Recognition of a fungal ASCH domain-containing protein by a nanobody

The target is an ASCH domain-containing protein from Sordariomycetes, or possibly one domain of it. Its site spans strands, loops and a helical stretch, with hydrophobic side chains set among charged ones.

Target sequence: MAPASASAPTRSLSDVLLSIKPHHLANVISREKNHEYRKYRLKDGVSRLWLYETCSGGGSSSITHIAIISSYTRHEPGSVPTEPAGIGNEVFNAGRKESKYGYPSLELYELVNPVTLNEMKT

Starting nanobody, 120 residues: EVQLAESGGGLVEPGGSLRLSCAASGRISSISMMGWGRQAPGKQRELVATIFSNGSTLYVDSVKGRFTISRDNAKNTVYLQMNSLKPEDTAVYYCNAYELGEGGILEGSWGQGTQVTVSS

In silico complex, binder last:
């Protein structure tokens, strides 16, 4: 008899919307950036980031990608692996970013058609 | 709050088809996204397919070309047509739905799941 995790799937949020500047998103797409860095800690269980590309720098003002992160790994400065190298990893580990948490980007999926925030509301 | 009810799971032979349904009820005035995830025993839950309010869809690579997500906005129902099923598709399939709330916060629910078993 498997233990009942009766409320876990129905009570846990697994998705969050995060804004990202176009330049940083481009680096995620190329995999040169392999972590997301934020000041706040995502709850355990959150594993899917809806990446909203901001309008600054010519961005689309749309959700364009979904990134998959570990549901539990929440790196603090000093704990991001040196391999593979990635944009921002060394600076984060040195404590020189204002970000307090790093999230490894494991997979990236592109939406066929980007979704604006207005379309999300309708 | 949104309540989700999955149906359509079952036992099917490899190469067969199933159609899953997920009906949303309760407070449902603006569901931004509906989708399906699945979890096999001993494995992590994975994304399968997602459909946004503007009709945009997303599929994981393992199901592209075999699965089709669609929604009927009049019934607040999402469907997953699963064709060319393989034993590795065996899992509990969960429906989810999210609304974009105040301050850009996603507010969401998951269903209870429906078992899909692909076996000869």
């Amino acid at each position: 008899m498997a233990p009942a995790s009766a409320s876990a799937p129905t009570r846990s949020l697994s998705d969050v919307l995060l804004s990202i500047k176009p330049h940083h998103l481009a680096n995620v797409i190329s995999r040169e950036k392999n972590h997301e860095y934020r000041k706040y800690r995502l709850k355990d269980g959150v594993s899917r980031l809806w990446l909203y590309e901001t309008c600054s720098g010519g961005g689309s003002s749309s959700i364009t990608h979904i990134a998959i992160i570990s549901s539990y790994t929440r790196h603090e400065p000093g704990s991001v692996p040196t391999e593979p190298a990635g944009i921002g990893n060394e600076v984060f580990n040195a404590g020189r970013k204002e970000s307090k948490y790093g999230y490894p980007s494991l997979e990236l999926y592109e939406l066929v058609n980007p979704v604006t925030l207005n379309e999300m509301k309708t | 709050e949104v309540q989700l009810a999955e149906s359509g799971g079952g036992l099917v032979e490899p190469g067969g088809s199933l159609r899953l349904s997920c009906a949303a009820s309760g407070r449902i005035s603006s569901i931004s996204m509906m989708g399906w995830g699945r979890q096999a025993p001993g494995k992590q839950r994975e994304l399968v397919a997602t459909i946004f309010s503007n009709g945009s869809t997303l599929y994981v690579d393992s199901v592209k070309g075999r699965f089709t997500i669609s929604r009927d906005n009049a019934k607040n129902t999402v469907y997953l047509q699963m064709n060319s099923l393989k034993p590795e598709d065996t899992a509990v399939y969960y429906c989810n739905a999210y609304e974009l709330g105040e301050g850009g916060i996603l507010e969401g629910s998951w269903g209870q799941g429906t078992q899909v078993t692909v076996s000869s």

Numbering runs sequentially along each chain, without an antibody scheme. All structures and binding changes described here are computed, not measured.

In the starting complex, Trp50 on a target strand meets binder Met33 from CDR1, Phe52 from CDR2, and Tyr98 and Leu106 from CDR3. The same loops reach the target helix that carries Glu119, Met120 and Lys121, while CDR2 also follows the target segment from Tyr109 to Val115.

1. The binder carrying Leu106→Thr is predicted to fall far short of the starting design in binding the target. This CDR3 leucine lies against target Asp15, Val16, Leu17 and Trp50, whereas the threonine variant cannot be placed reliably on the target. A shorter side chain with a hydroxyl group probably covers this largely nonpolar strand surface poorly. The starting design remains the current lead.

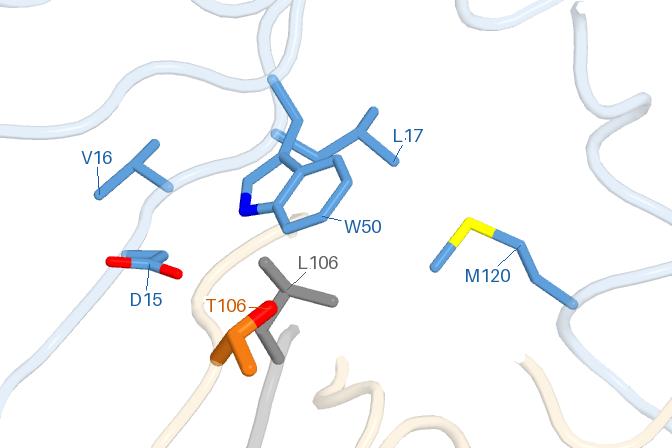
Leu106→Thr near target Asp15, Val16, Leu17 and Trp50, with the old side chain gray, the new one orange and target residues blue. Only one of the repeated predictions is pictured each time, with dashes for its possible hydrogen bonds; the text goes by what most predictions agree on, which may be fewer bonds.

2. The substitution in this round is Leu58→Pro, and modelled binding worsens greatly. In CDR2, Leu58 rests on target Ile66 and Tyr109. With proline, no dependable binding arrangement emerges. Proline has less hydrophobic reach, lacks an amide hydrogen and constrains the backbone, any of which could disturb this segment. Leucine stays.

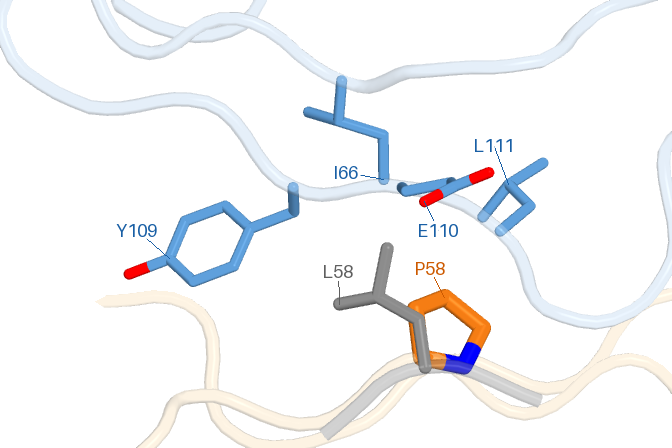
Leu58→Pro beside target Ile66, Tyr109, Glu110 and Leu111.

3. For Ser32→Gly, predicted binding is higher. The CDR1 serine touches target Met120 and hydrogen-bonds to its backbone, while glycine only grazes that residue. In exchange, binder Ser30 gains contact with target Lys121, binder Leu47 with target Ile68, and binder Leu100 with target Leu117. Removing the side chain may let the loops settle more closely around the helix, repaying the lost hydrogen bond. This variant becomes the current lead.

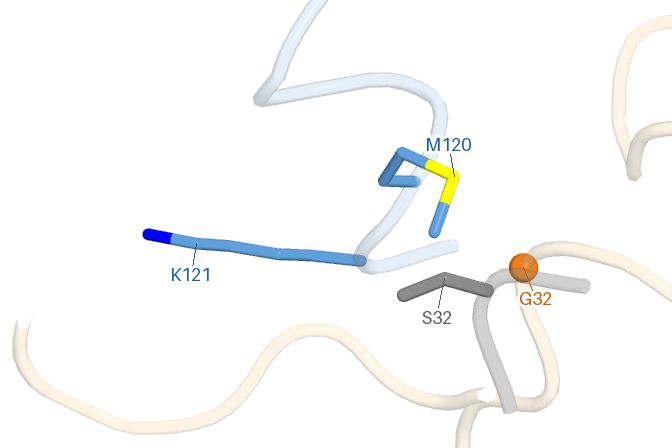
Ser32→Gly beside target Met120 and Lys121.

4. With Gly32→Leu introduced, computed affinity falls steeply. The binder shifts on the target, and the leucine brushes target Leu117 where glycine had brushed Met120. Binder Ser30, Leu47 and Phe52 lose their respective contacts with target Lys121, Ile68 and Met120. The likely explanation is that a bulky side chain does not fit beside the helix. Gly32 is kept.

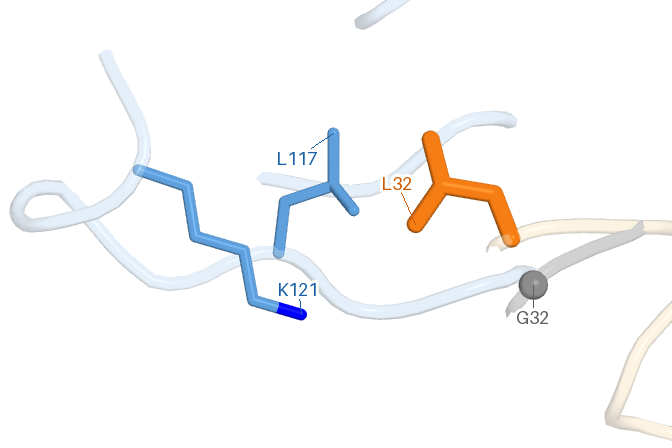
Gly32→Leu near target Leu117 and Lys121, with the earlier binder overlaid on the new pose.

5. Here Gly32→Asn is examined, and predicted binding is greatly diminished. Glycine's light touch on target Met120 gives way to a complex too uncertain to interpret. Since serine, leucine and asparagine all fare worse than glycine despite their differing polarity, the position seems to reward minimal size or backbone freedom. The current lead is unchanged.

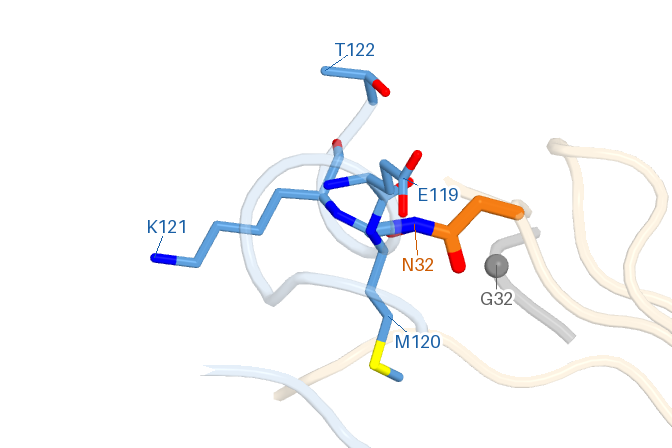
Gly32→Asn near target Glu119, Met120, Lys121 and Thr122.

6. Introducing Met33→Val sharply decreases the binder's expected affinity. Valine keeps this CDR1 position against target Trp50 and also meets target Met120, but the binder moves. New hydrogen bonds form, including one from binder Tyr98 to target Arg48 and a backbone bond between binder Gly104 and target Leu17. Meanwhile, binder Thr57 loses its backbone bond to target Val112, and binder Ser30 and Leu47 leave target Lys121 and Ile68. The short, branched side chain may reach Trp50 only in a less favorable orientation, and methionine is retained.

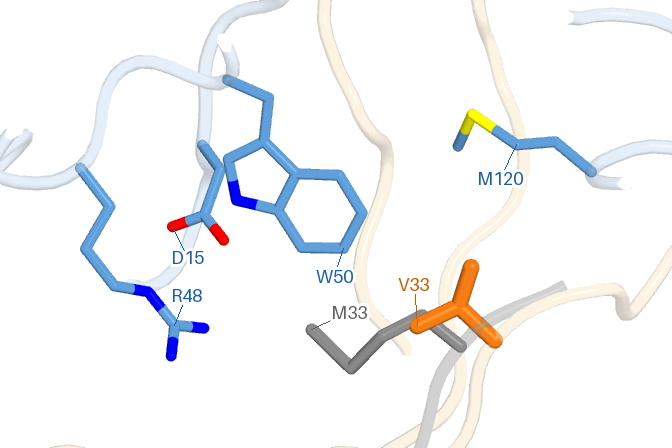
Met33→Val among target Asp15, Arg48, Trp50 and Met120.

7. The binder carrying Gly108→Ala underperforms the current lead in predicted binding by a wide margin. This CDR3 glycine only skims target Arg11 and Ser12, and the alanine variant has no well-defined placement. Such slight contacts do not explain the loss, although the loop may need a backbone shape that glycine adopts more easily. Glycine stays.

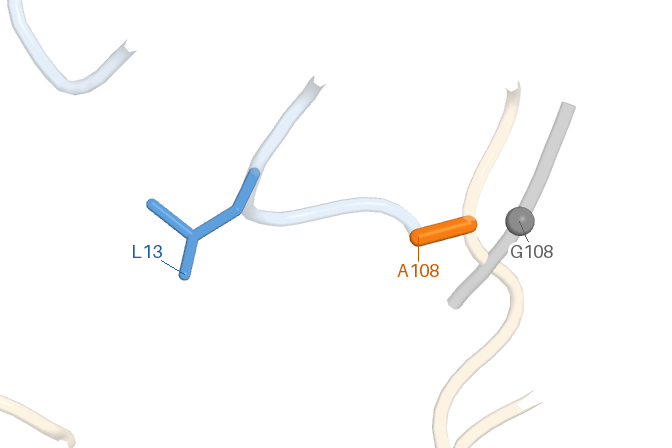
Gly108→Ala near target Leu13.

8. This round concerns Tyr59→Lys, and modelled binding improves. The CDR2 tyrosine makes only marginal contact with target Tyr109. Lysine lies along target Glu110 and Val112, forms a salt bridge with Glu110, and pairs its backbone with that of the same glutamate. Its flexible stem and positive tip appear well suited to this acidic spot on the strand, even though binder Leu47 and Leu58 lose contact with target Ile68 and Ile66, respectively. The current lead now carries Ser32→Gly/Tyr59→Lys.

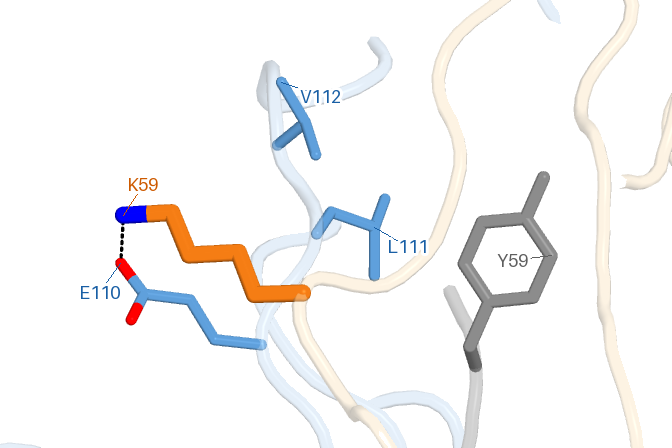
Tyr59→Lys beside target Glu110, Leu111 and Val112, with the earlier binder overlaid on the new pose.

9. For Asn96→Leu, computed binding is much lower. Asn96, at the base of CDR3, lightly touches target Arg48, while leucine finds no lasting partner on the target. The binder shifts, and its Tyr98 trades a hydrogen bond to target Ser14 for one to target Arg48. Binder Leu58 regains target Ile66, but binder Ser30 loses its hydrogen bonds to the backbone of target Lys121 and Thr122. Asparagine may therefore act indirectly, by supporting the arrangement of the loops, and it is kept.

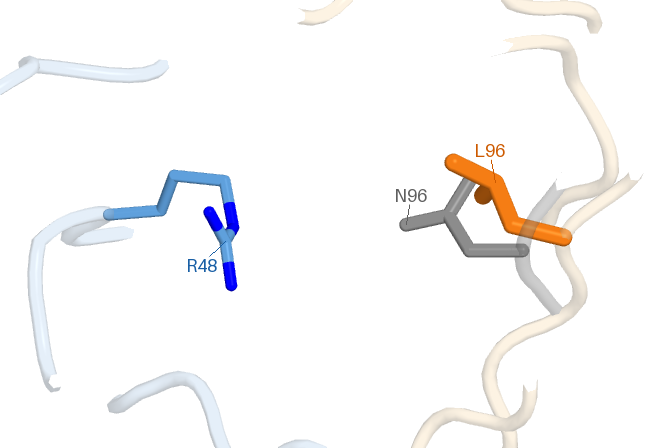
Asn96→Leu near target Arg48.

10. With Tyr98→Arg introduced, predicted affinity drops markedly. This CDR3 tyrosine hydrogen-bonds to target Ser14 and Asp15 and presses against Asp15 and Trp50. The arginine variant yields no trustworthy complex. Although arginine could in principle pair with the aspartate, it probably cannot replace a rigid ring that holds a hydroxyl group in position. Tyr98 remains.

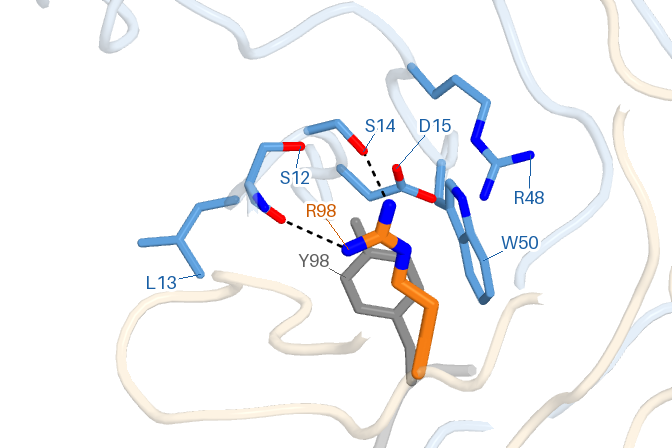
Tyr98→Arg among target Ser14, Asp15, Arg48 and Trp50.

11. Here Leu106→Tyr is tested, and modelled binding is strongly diminished. Tyrosine contacts target Trp50 and Met120 and makes a backbone hydrogen bond with target Asp15, but it gives up leucine's packing along Asp15, Val16 and Leu17. Other backbone bonds appear along CDR3, yet binder Tyr98 and Trp110 lose their hydrogen bonds to target Ser14, and binder Leu100 leaves target Leu117. The larger ring seems to be accommodated at the expense of its neighbors, and the substitution is not carried forward.

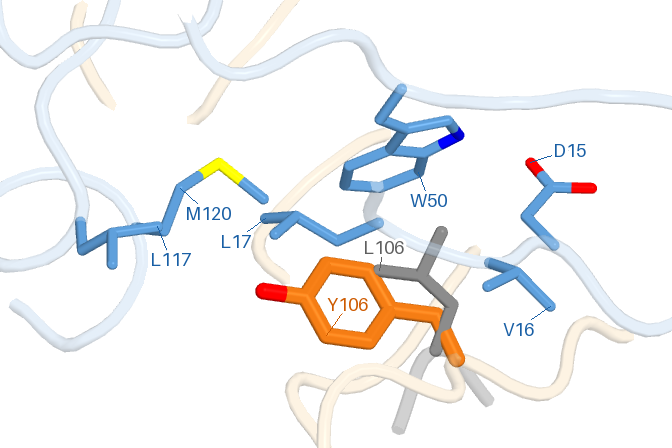
Leu106→Tyr among target Asp15, Val16, Leu17, Trp50, Leu117 and Met120.

12. Introducing Leu100→Asp greatly decreases expected affinity. In the current lead, this CDR3 leucine nestles against Leu117, Met120 and Lys121 of the target helix. With aspartate, the binder's position is unresolved. Burying a carboxylate beside leucine and methionine would plausibly cost more than any attraction to Lys121 returns. Leucine is retained.

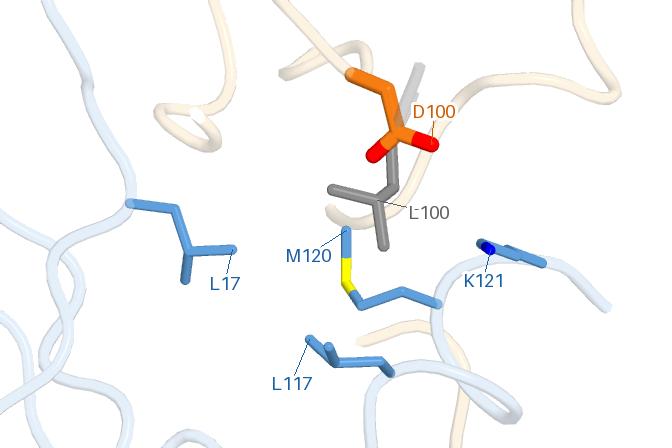
Leu100→Asp near target Leu17, Leu117, Met120 and Lys121, with the variant overlaid on the earlier design's pose.

13. The binder carrying Leu58→Lys is predicted to bind far less well than the current lead. Leu58 now sits against target Tyr109 and Leu111, and the lysine variant gives no reliable arrangement. Lysine helps at neighboring binder position 59, but here its charge would presumably face a hydrophobic patch. Together with the proline result, this suggests a need for a nonpolar side chain on an undistorted backbone. Leu58 stays.

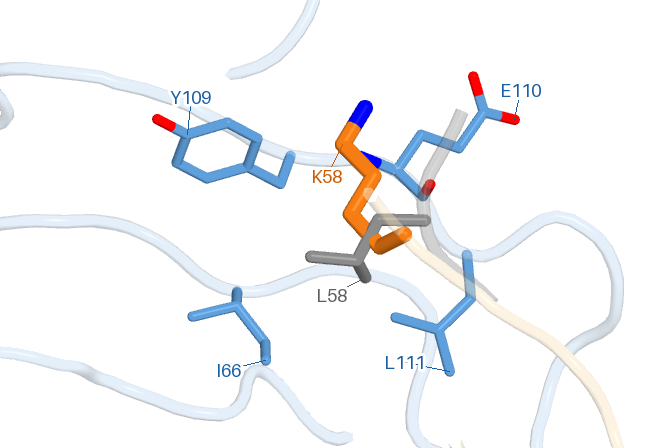
Leu58→Lys near target Ile66, Tyr109, Glu110 and Leu111, with the variant overlaid on the earlier design's pose.

14. The substitution considered here is Leu100→His, and computed binding worsens severely. Histidine keeps contact with target Lys121 but loses target Leu117 and Met120. As the binder shifts, its Ser30 parts from target Lys121 and its Lys59 no longer lies against target Glu110. Hydrogen bonds from binder Tyr98 to target Arg48 and from binder Gly104 to target Leu17 appear, as in round 6, again without offsetting the losses. Like aspartate, histidine seems too polar or differently shaped for this helix face, and Leu100 is kept.

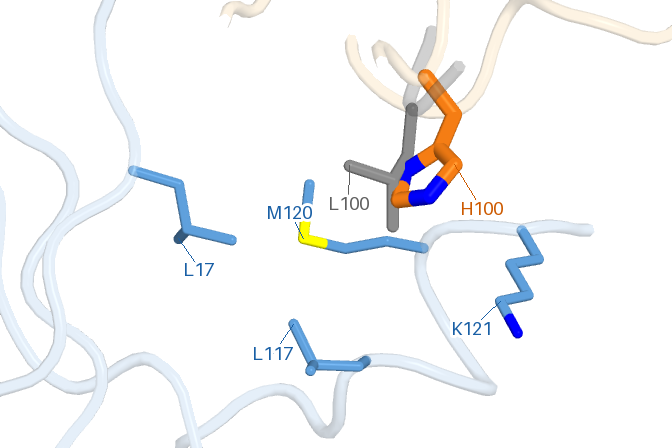
Leu100→His near target Leu17, Leu117, Met120 and Lys121.

15. For Leu106→Val, predicted binding is lower, though the drop is smaller than with threonine or tyrosine. Valine touches the same target residues as leucine: Asp15, Val16, Leu17 and Trp50. Elsewhere, binder Phe52 exchanges target Trp50 for Ile66, and binder Asn54 gains contact with target Val115. Remaining aliphatic probably limits the damage, but the shorter side chain may fill the space less well. The current lead stands.

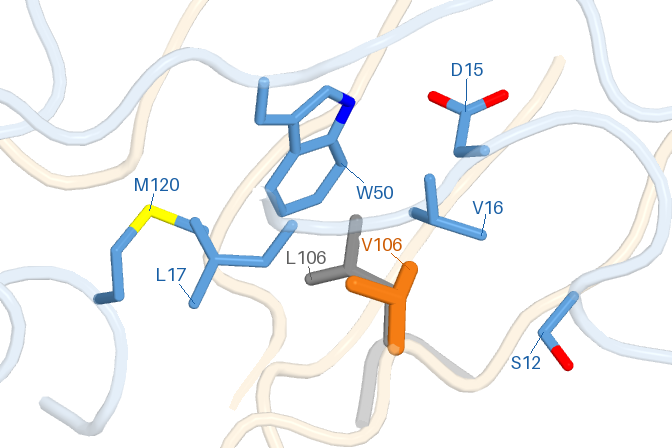
Leu106→Val beside target Asp15, Val16, Leu17 and Trp50.

The best design overall is the lead from round 8, Ser32→Gly/Tyr59→Lys. It is predicted to bind far better than the starting nanobody, and its interface is modelled with confidence.

Final sequence: EVQLAESGGGLVEPGGSLRLSCAASGRISSIGMMGWGRQAPGKQRELVATIFSNGSTLKVDSVKGRFTISRDNAKNTVYLQMNSLKPEDTAVYYCNAYELGEGGILEGSWGQGTQVTVSS

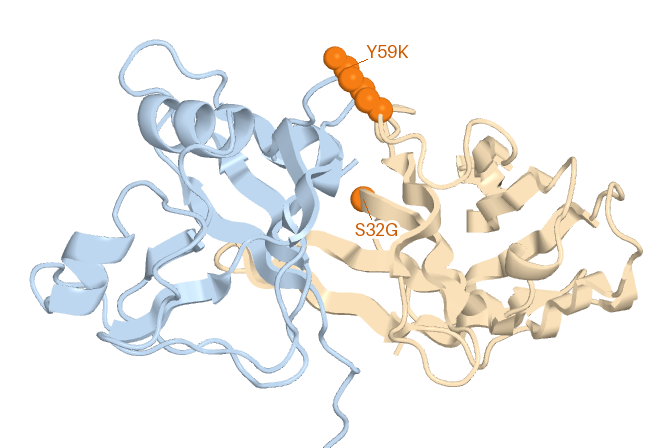
The final complex, with the target pale blue, the binder pale orange and the Ser32→Gly/Tyr59→Lys positions as orange spheres.

For this target, the predictions favor closely fitted hydrophobic side chains bordered by polar contacts. Leucine is the preferred residue among those tried at binder position 106 against the target strands, at 100 against the target helix, and at 58 against target Tyr109 and Leu111. Target Trp50 is best served by the binder's flexible Met33 and aromatic Tyr98, with the tyrosine also hydrogen-bonding to target Ser14 and Asp15. Binder Phe52 and the hydrogen bonds along CDR2 from Ser53 to Thr57 extend the modelled interface, although no substitution tests them.

Around this core, the predictions favor glycine at binder position 32 beside the helix, lysine at 59 opposite target Glu110, and retention of binder Asn96 and Gly108 despite their slight contacts. They disfavor bulk at position 32, proline at 58, and polar, charged or differently sized replacements for the interface leucines. They also caution against valuing new hydrogen bonds that come at the cost of the existing fit.